# Fitting a minibinder to a YbaK domain

The site on this target, a YbaK/aminoacyl-tRNA synthetase-associated domain-containing protein from the Bacteroidota/Chlorobiota group, poses a problem of mixed chemistry. Greasy side chains lie among charged and polar ones, across helices and loops. A binder must cover the former without stripping the latter of water and leaving them unpaired.

Target sequence: MPISEKLQKLLQEEKVKYEILPHPKAYTAQEVAHSLHTSGKQCAKAVIITVDGKYHMAVIPAHHKVNLQKIKDILKAIDIKLAKEDDLRTLFPDSELGAEPAMGNLYNMPVLIAWQLAEKEEIIFNAGSHTECIKMNYKDYEKITKPIVGDISDIPL

Starting binder, a helical minibinder of 82 residues: EELTPEEKEFRKAKEELKKNQDDLKLMRKFLEAFMKVVAKDPELAAAFQEQMELAKGAEDFEEEMMFLIVQNEELLDYIQKL

Folding the sequences together gives this model.
Amino acid sequence: MPISEKLQKLLQEEKVKYEILPHPKAYTAQEVAHSLHTSGKQCAKAVIITVDGKYHMAVIPAHHKVNLQKIKDILKAIDIKLAKEDDLRTLFPDSELGAEPAMGNLYNMPVLIAWQLAEKEEIIFNAGSHTECIKMNYKDYEKITKPIVGDISDIPL
Amino acid sequence: EELTPEEKEFRKAKEELKKNQDDLKLMRKFLEAFMKVVAKDPELAAAFQEQMELAKGAEDFEEEMMFLIVQNEELLDYIQKL
């Protein structure tokens, strides 16, 4: 089953409203958000990290970079690293690199989310490819993924 | 070798914003300083003005501008270069 179908099945079982958008690969986050009648600031990406040897998903604004030291401080971790590319291929065999769905519960991964995303009414993320995204209500997302909300990313200045 | 007054102002605004990235006043100072430094390059000035037009009417103009400019490869490269 394609990951976008698994994702939709989960959302249907949870009885939440969502919108799925196929789009050209060249779309920017703003162009995707415009097609969904919303702001690109609601666009999220999943960054996979290891926290003391265990995989976690950091969900951050698409235009940010993850800040590992901030996450280390929140979790009081000893060792924190970005997951290696080979690990991502194993963990997400049905997803294009960089298009992993921002729902760690599908992969039995704890989720951290940037507070900037938690303030929005809706969240948008890739559905396994760079040509398909999903939009849903943030409170429904939070109920399903049960994330730790915190300060975990920076604007890449 | 010698930085212009605009370049000095921009570097200071960038460092201040890095220390408090959610501060709208610091975002505004950064954007104002950035506009002055890009004004010298017609292509960069046009790219910056295009982002301003896209952000016009946004609920949070400063945040929208930051979102747009860091996604523009030429503008971001220039921000990081200075």

Every structure and outcome here comes from computation, with no measurement behind it. Each design applies its swaps to the running best, initially the starting binder, and is compared with it.

## Design 1: L to V at position 54, M to V at position 66

Problem: What do smaller, branched side chains do in binder helices 3 and 4?

Solution: Predicted stability is essentially unchanged, and neither swap is kept. V66 sits against target I155, where M66 only grazes I155 and L157. V54 brushes target Q30, whereas L54 has no lasting contact. These small gains bring no net benefit.

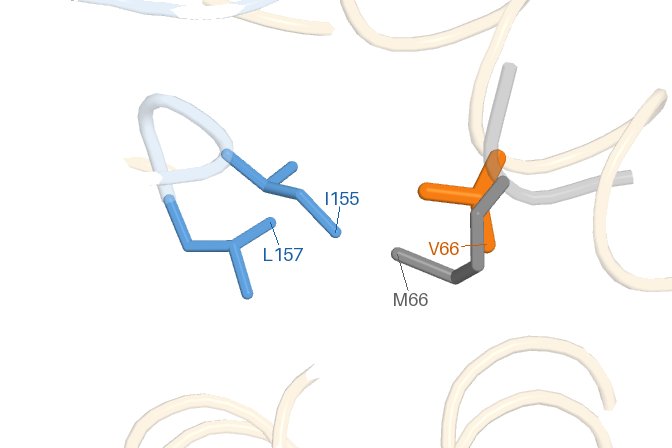
M to V at position 66 near target I155 and L157, with the old side chain gray, the new one orange and target residues blue. Only one of the repeated predictions is pictured each time, with dashes for its possible hydrogen bonds; the text counts only contacts that most of the models share.

## Design 2: L to S at position 17

Problem: How does a small hydroxyl side chain fare in helix 1?

Solution: It is predicted to destabilize the complex greatly. Binder L17 rests against target L157, while the serine design has no reliable placement. Serine probably offers too little nonpolar surface to cover that leucine.

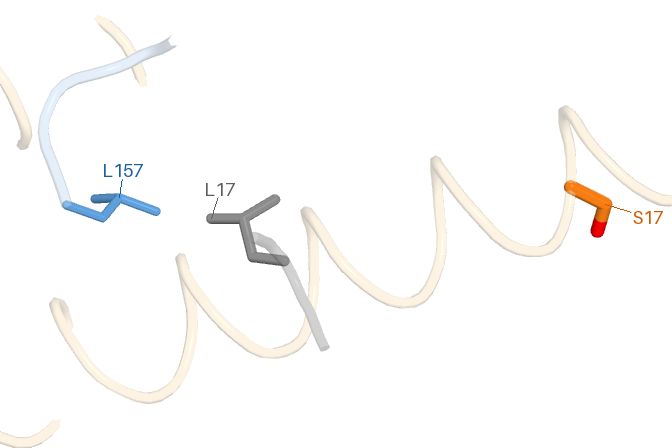
L to S at position 17, overlaid on the earlier pose, with target L157.

## Design 3: E to Y at position 64, V to S at position 70

Problem: What follows when helix 4 trades an acid for a ring and a valine for a serine?

Solution: Severe destabilization is predicted, and the binding geometry becomes uncertain. The swaps remove binder E64, which forms a salt bridge with target K41, and binder V70, which nestles against target H63 and P156. Either loss could be responsible.

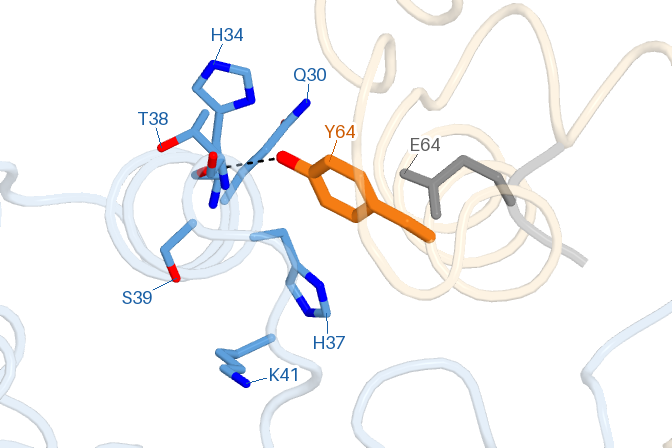
E to Y at position 64, with target Q30, H34, S39 and K41.

## Design 4: Q to W at position 21, L to F at position 54

Problem: How do aromatic rings in the loop after helix 1 and in helix 3 affect the complex?

Solution: They are predicted to destabilize it. Binder Q21 lies along target D154 and I155 and hydrogen-bonds to the I155 backbone. W21 bonds to D154 instead and also reaches L157, while F54 newly meets target Q30 and H34. Binder L17 loses target L157, so the added bulk may disturb an existing fit.

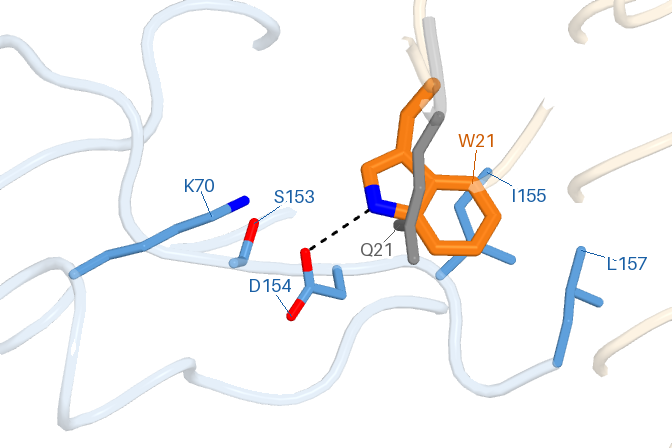
Q to W at position 21, with target D154, I155 and L157.

## Design 5: L to A at position 17, D to E at position 22

Problem: What comes of shortening a helix 1 side chain while lengthening a nearby loop acid?

Solution: The pair is predicted to destabilize the complex sharply, leaving no dependable pose. Alanine has less reach than binder L17 for covering target L157. Binder D22 touches target W115 and hydrogen-bonds to Q116, a geometry that glutamate may overshoot. The serine result suggests that shrinking position 17 could suffice.

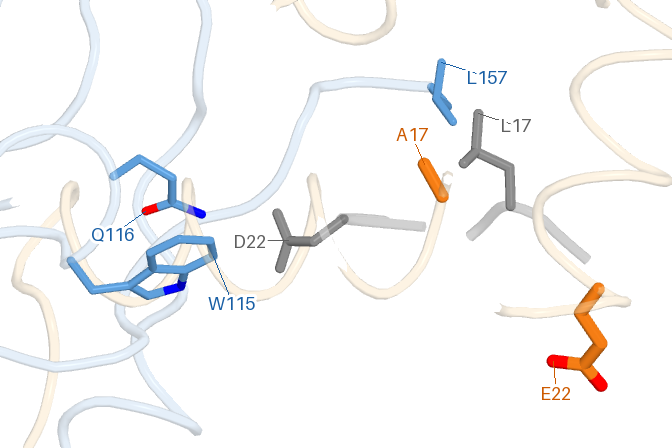
L to A at position 17 and D to E at position 22, overlaid on the earlier pose, with target W115, Q116 and L157.

## Design 6: Q to L at position 21, E to I at position 63

Problem: What happens when polar residues in the loop and helix 4 turn greasy?

Solution: A large destabilization is predicted, with no trustworthy docking. Leucine cannot make binder Q21's hydrogen bond to the target I155 backbone, and isoleucine cannot make binder E63's salt bridge to target K41. Their separate costs are unknown.

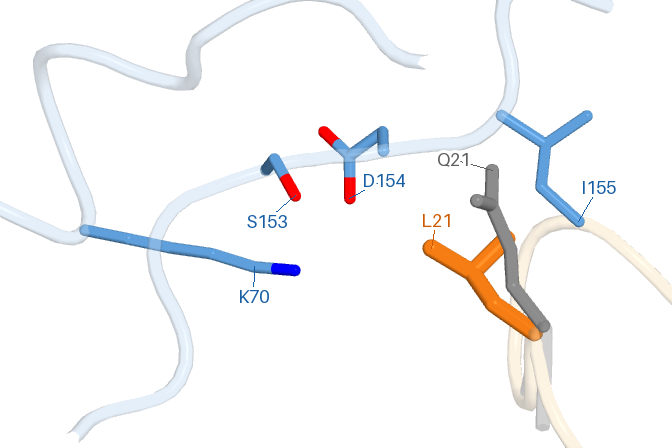
Q to L at position 21, overlaid on the earlier pose, with target D154 and I155.

## Design 7: K to H at position 18

Problem: How does histidine compare with lysine in helix 1?

Solution: This swap is predicted to destabilize the complex. Binder K18 leans on target L157, but H18 holds no lasting contact. The shorter ring probably lacks lysine's flexible reach, and a new salt bridge from binder D60 to target K41 does not compensate.

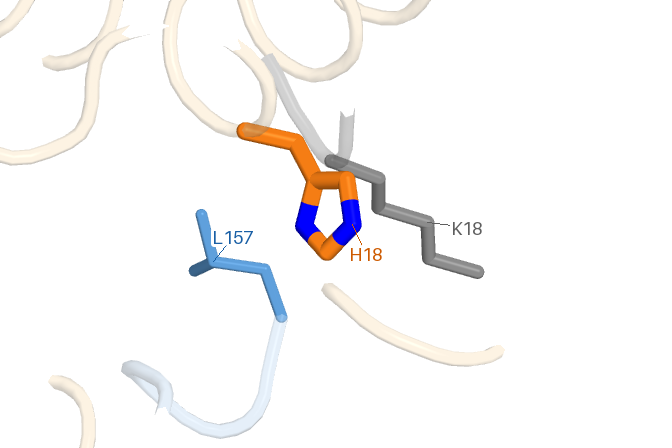
K to H at position 18, with target L157.

## Design 8: Q to M at position 71

Problem: What does a thioether do in place of an amide in helix 4?

Solution: It is predicted to stabilize the complex, and M71 is carried into the new running best. Q71 touches target H63, while M71 spans both H63 and Q30. Methionine's pliable chain plausibly fills this space at a lower cost in lost water. Elsewhere, binder K14 gains target L157, binder D60 pairs with target K41, and binder E64 hydrogen-bonds to target S39.

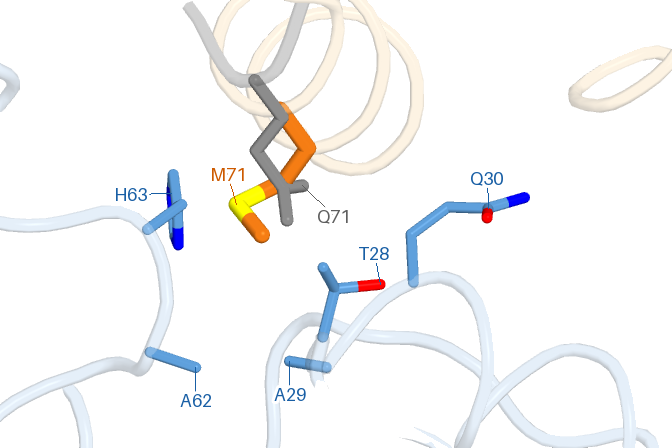
Q to M at position 71, with target A29, Q30 and H63.

## Design 9: A to F at position 58

Problem: What is the effect of a large ring in the loop before helix 4?

Solution: The swap is predicted to destabilize the complex heavily. Binder A58 makes no lasting target contact, and the F58 design cannot be placed with confidence. No lost contact of the alanine explains this.

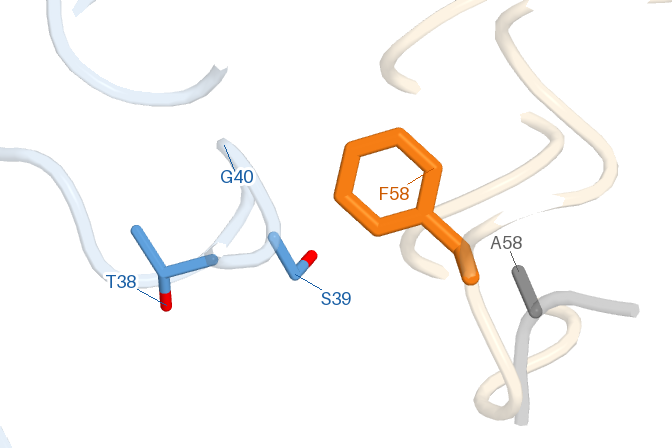
A to F at position 58, overlaid on the earlier pose, with target T38, S39 and G40.

## Design 10: K to M at position 18, Q to H at position 21

Problem: How do methionine in helix 1 and histidine in the following loop perform together?

Solution: They are predicted to destabilize the complex. M18 preserves the lysine's contact with target L157. H21 still touches target I155 but gives up glutamine's backbone hydrogen bond and its contact with target D154. That makes position 21 the likelier cause, though neither swap is isolated.

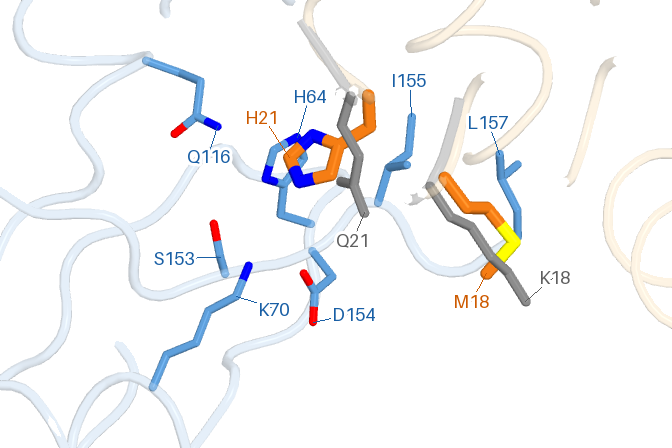
K to M at position 18 and Q to H at position 21, with target D154, I155 and L157.

## Design 11: I to E at position 79

Problem: What does an acid do in place of isoleucine in helix 5?

Solution: Marked destabilization is predicted. Binder I79 sits against target L157, which E79 only skims, and binder L76 loses target P156. A carboxylate seems poorly suited to covering these nonpolar residues.

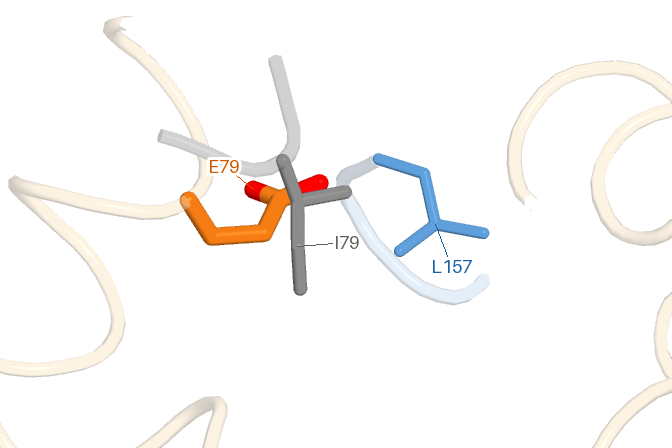
I to E at position 79, with target L157.

## Design 12: L to E at position 76

Problem: And an acid one turn earlier in helix 5?

Solution: This too is predicted to destabilize the complex greatly, and the pose becomes unreliable. Binder L76 covers target P156, whose ring offers a charge no partner. Glutamate might also upset the binder's own helix packing.

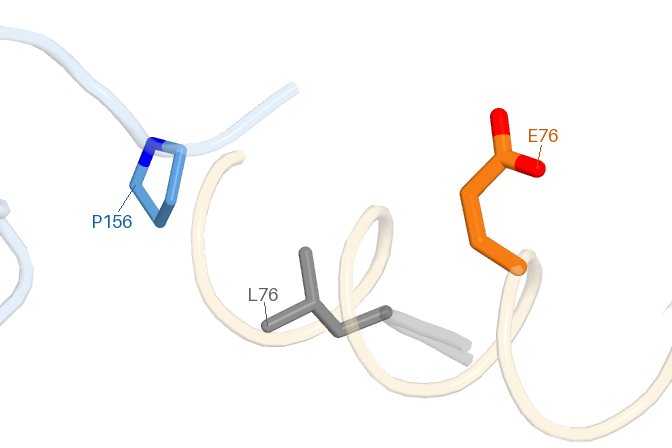
L to E at position 76, overlaid on the earlier pose, with target P156.

## Design 13: K to E at position 14

Problem: What does reversing a charge in helix 1 do?

Solution: The reversal is predicted to destabilize the complex strongly. Binder K14 lies against target L157, while E14 hardly reaches it. Binder L76 and I79 also lose target P156 and L157, respectively. Since L157 ends the modelled chain, its terminal carboxylate may repel glutamate.

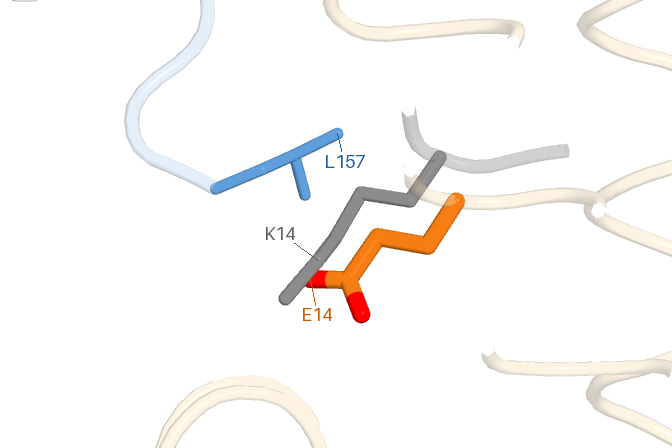
K to E at position 14, with target L157.

## Design 14: F to H at position 67

Problem: How does a smaller, polar ring behave in helix 4?

Solution: It is predicted to destabilize the complex by a wide margin. Binder F67 fits against target A29, Q30, G40 and H63. H67 keeps G40 and H63, even hydrogen-bonding to the latter, but loses A29 and Q30. Broad nonpolar coverage appears to be worth more here than that bond.

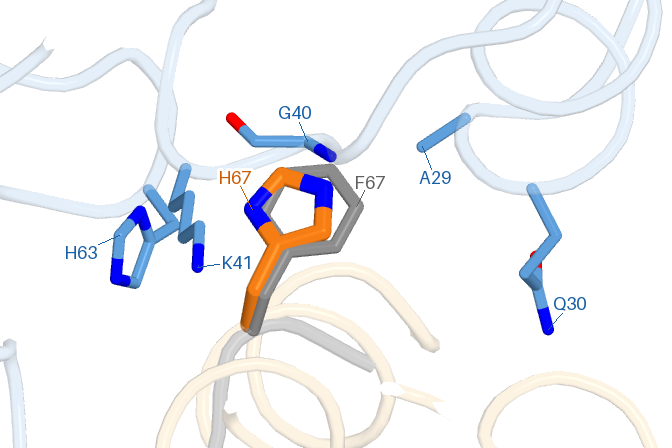
F to H at position 67, with target A29, Q30, G40 and H63.

## Design 15: Q to Y at position 21

Problem: What does tyrosine bring to the loop after helix 1?

Solution: The prediction is a destabilized complex. Y21 retains glutamine's contacts, including the hydrogen bond to the target I155 backbone, and adds L157. However, binder M71 loses target Q30 and binder L76 loses target P156. The ring may shift the whole binder, so keeping the bond is not enough.

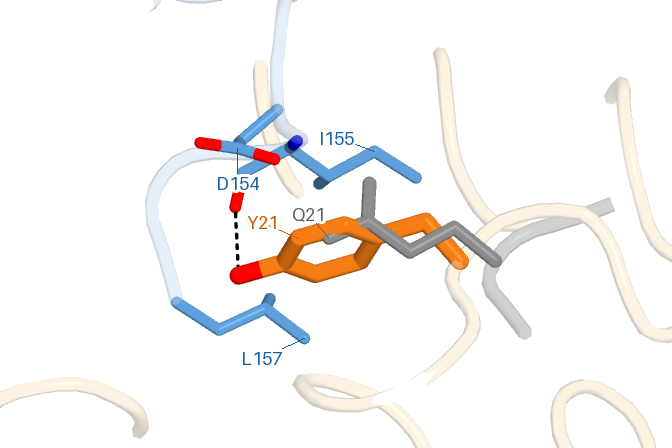
Q to Y at position 21, with target D154, I155 and L157.

## Design 16: L to F at position 17, L to F at position 68

Problem: What happens when leucines in helices 1 and 4 become aromatic?

Solution: Predicted stability stays about level, and the swaps are not kept. F17 extends from target L157 to I155, though binder K14 loses L157. Where L68 only grazes target Q30, F68 rests against it and forms a hydrogen bond through its backbone. Position 17 seems to tolerate a larger hydrophobe, at least in this pairing.

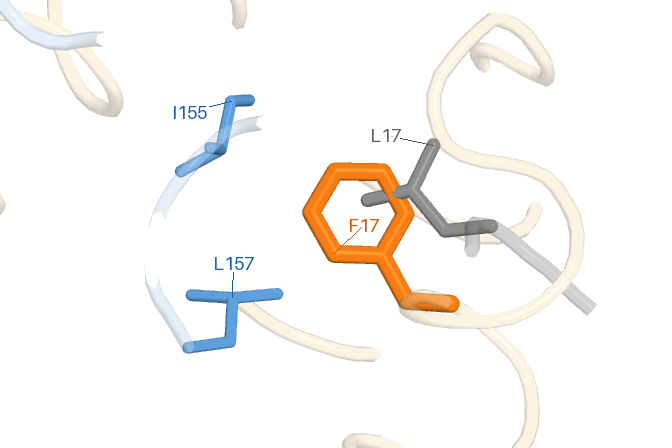
L to F at position 17, with target I155 and L157.

## Design 17: K to Y at position 14

Problem: How does a neutral ring compare with this helix 1 lysine?

Solution: Tyrosine is predicted to destabilize the complex severely, with no credible pose remaining. Binder K14 contacts target L157, and both its replacements give up a positive charge and a long, flexible chain. Either property could matter.

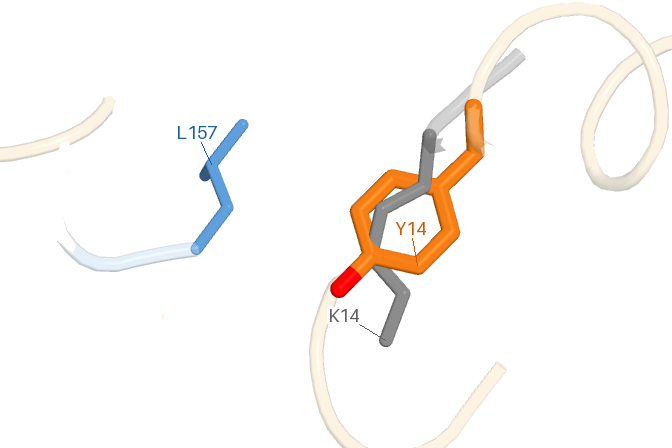
K to Y at position 14, with target L157.

## Design 18: Q to V at position 21

Problem: What about a short, branched residue at this loop position?

Solution: Valine is predicted to destabilize the complex. V21 touches target I155 but lacks glutamine's backbone hydrogen bond and its contact with target D154. Together with the bulkier swaps, this suggests that the position needs both a hydrogen bond and a slender shape.

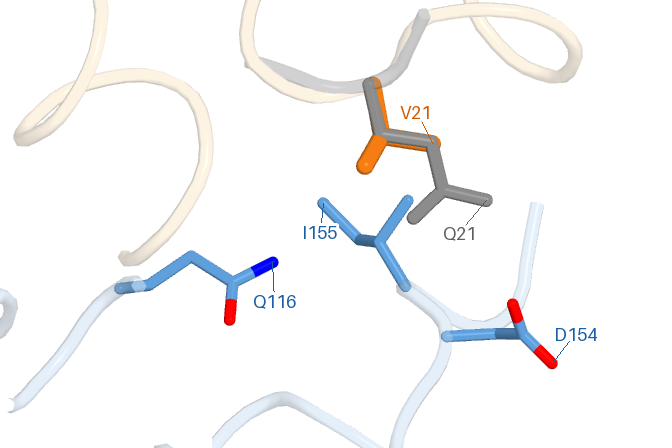
Q to V at position 21, with target D154 and I155.

## Design 19: A to F at position 58, L to H at position 68

Problem: How does the loop phenylalanine fare alongside a histidine in helix 4?

Solution: The pair is predicted to stabilize the complex, and both swaps are carried forward. Unlike alanine, F58 lies across target H37, T38 and S39. H68 hydrogen-bonds to target Q30, which leucine only brushes. Binder Q51 also bonds to target Q30 and the binder E59 backbone to target K41, while binder D60 loses its salt bridge and binder L76 its contact with target P156.

Because F58 alone fares so poorly, H68 may support a pose in which the ring fits. H68 is never tried alone, so the credit belongs to the pair.

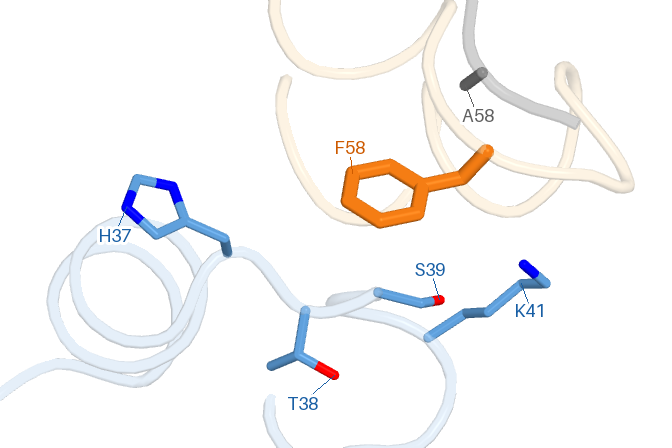
A to F at position 58, with target H37, T38, S39 and K41.

## The final complex

Design 19 is the overall best. It combines F58, H68 and M71 in a confidently modelled interface, and is predicted to stabilize the complex greatly relative to the start.

Final sequence: EELTPEEKEFRKAKEELKKNQDDLKLMRKFLEAFMKVVAKDPELAAAFQEQMELAKGFEDFEEEMMFHIVMNEELLDYIQKL

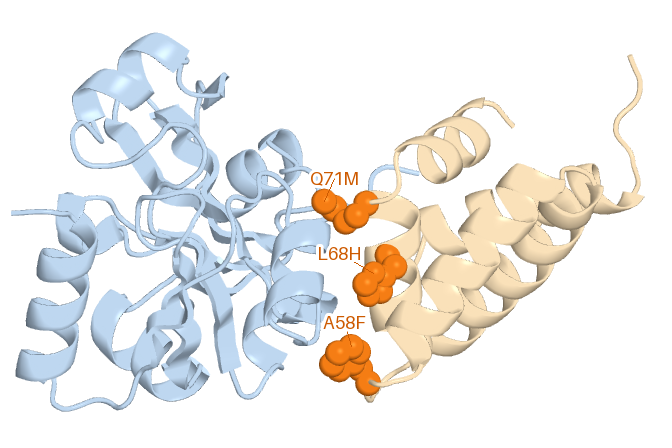
The whole final complex, with the target pale blue, the binder pale orange and side chains that differ from the start as orange spheres.

## What this target wants

At the target's I155, P156 and L157, the predictions favor hydrocarbon cover: a sizeable hydrophobe at binder position 17, isoleucine at 79, and long lysines at 14 and 18. Leucine is preferred to glutamate at 76, although its target contact does not persist. Binder Q21, bonded to the target I155 backbone, outperforms every design that replaces it.

Around target Q30 and H63, the predictions favor binder F67 and M71, plus H68 when paired with F58 on the target's H37 to S39 loop. The best design also retains binder V70, D22 near target Q116, E64 paired with target K41, and E63, now paired with target K120. These residues are changed only alongside other swaps, so their individual worth is less certain.

The predictions disfavor small residues at binder position 17, acids at 14, 76 or 79, tyrosine at 14, histidine at 18 or 67, and F58 on its own. An added contact counts for little when the swap loosens the fit elsewhere.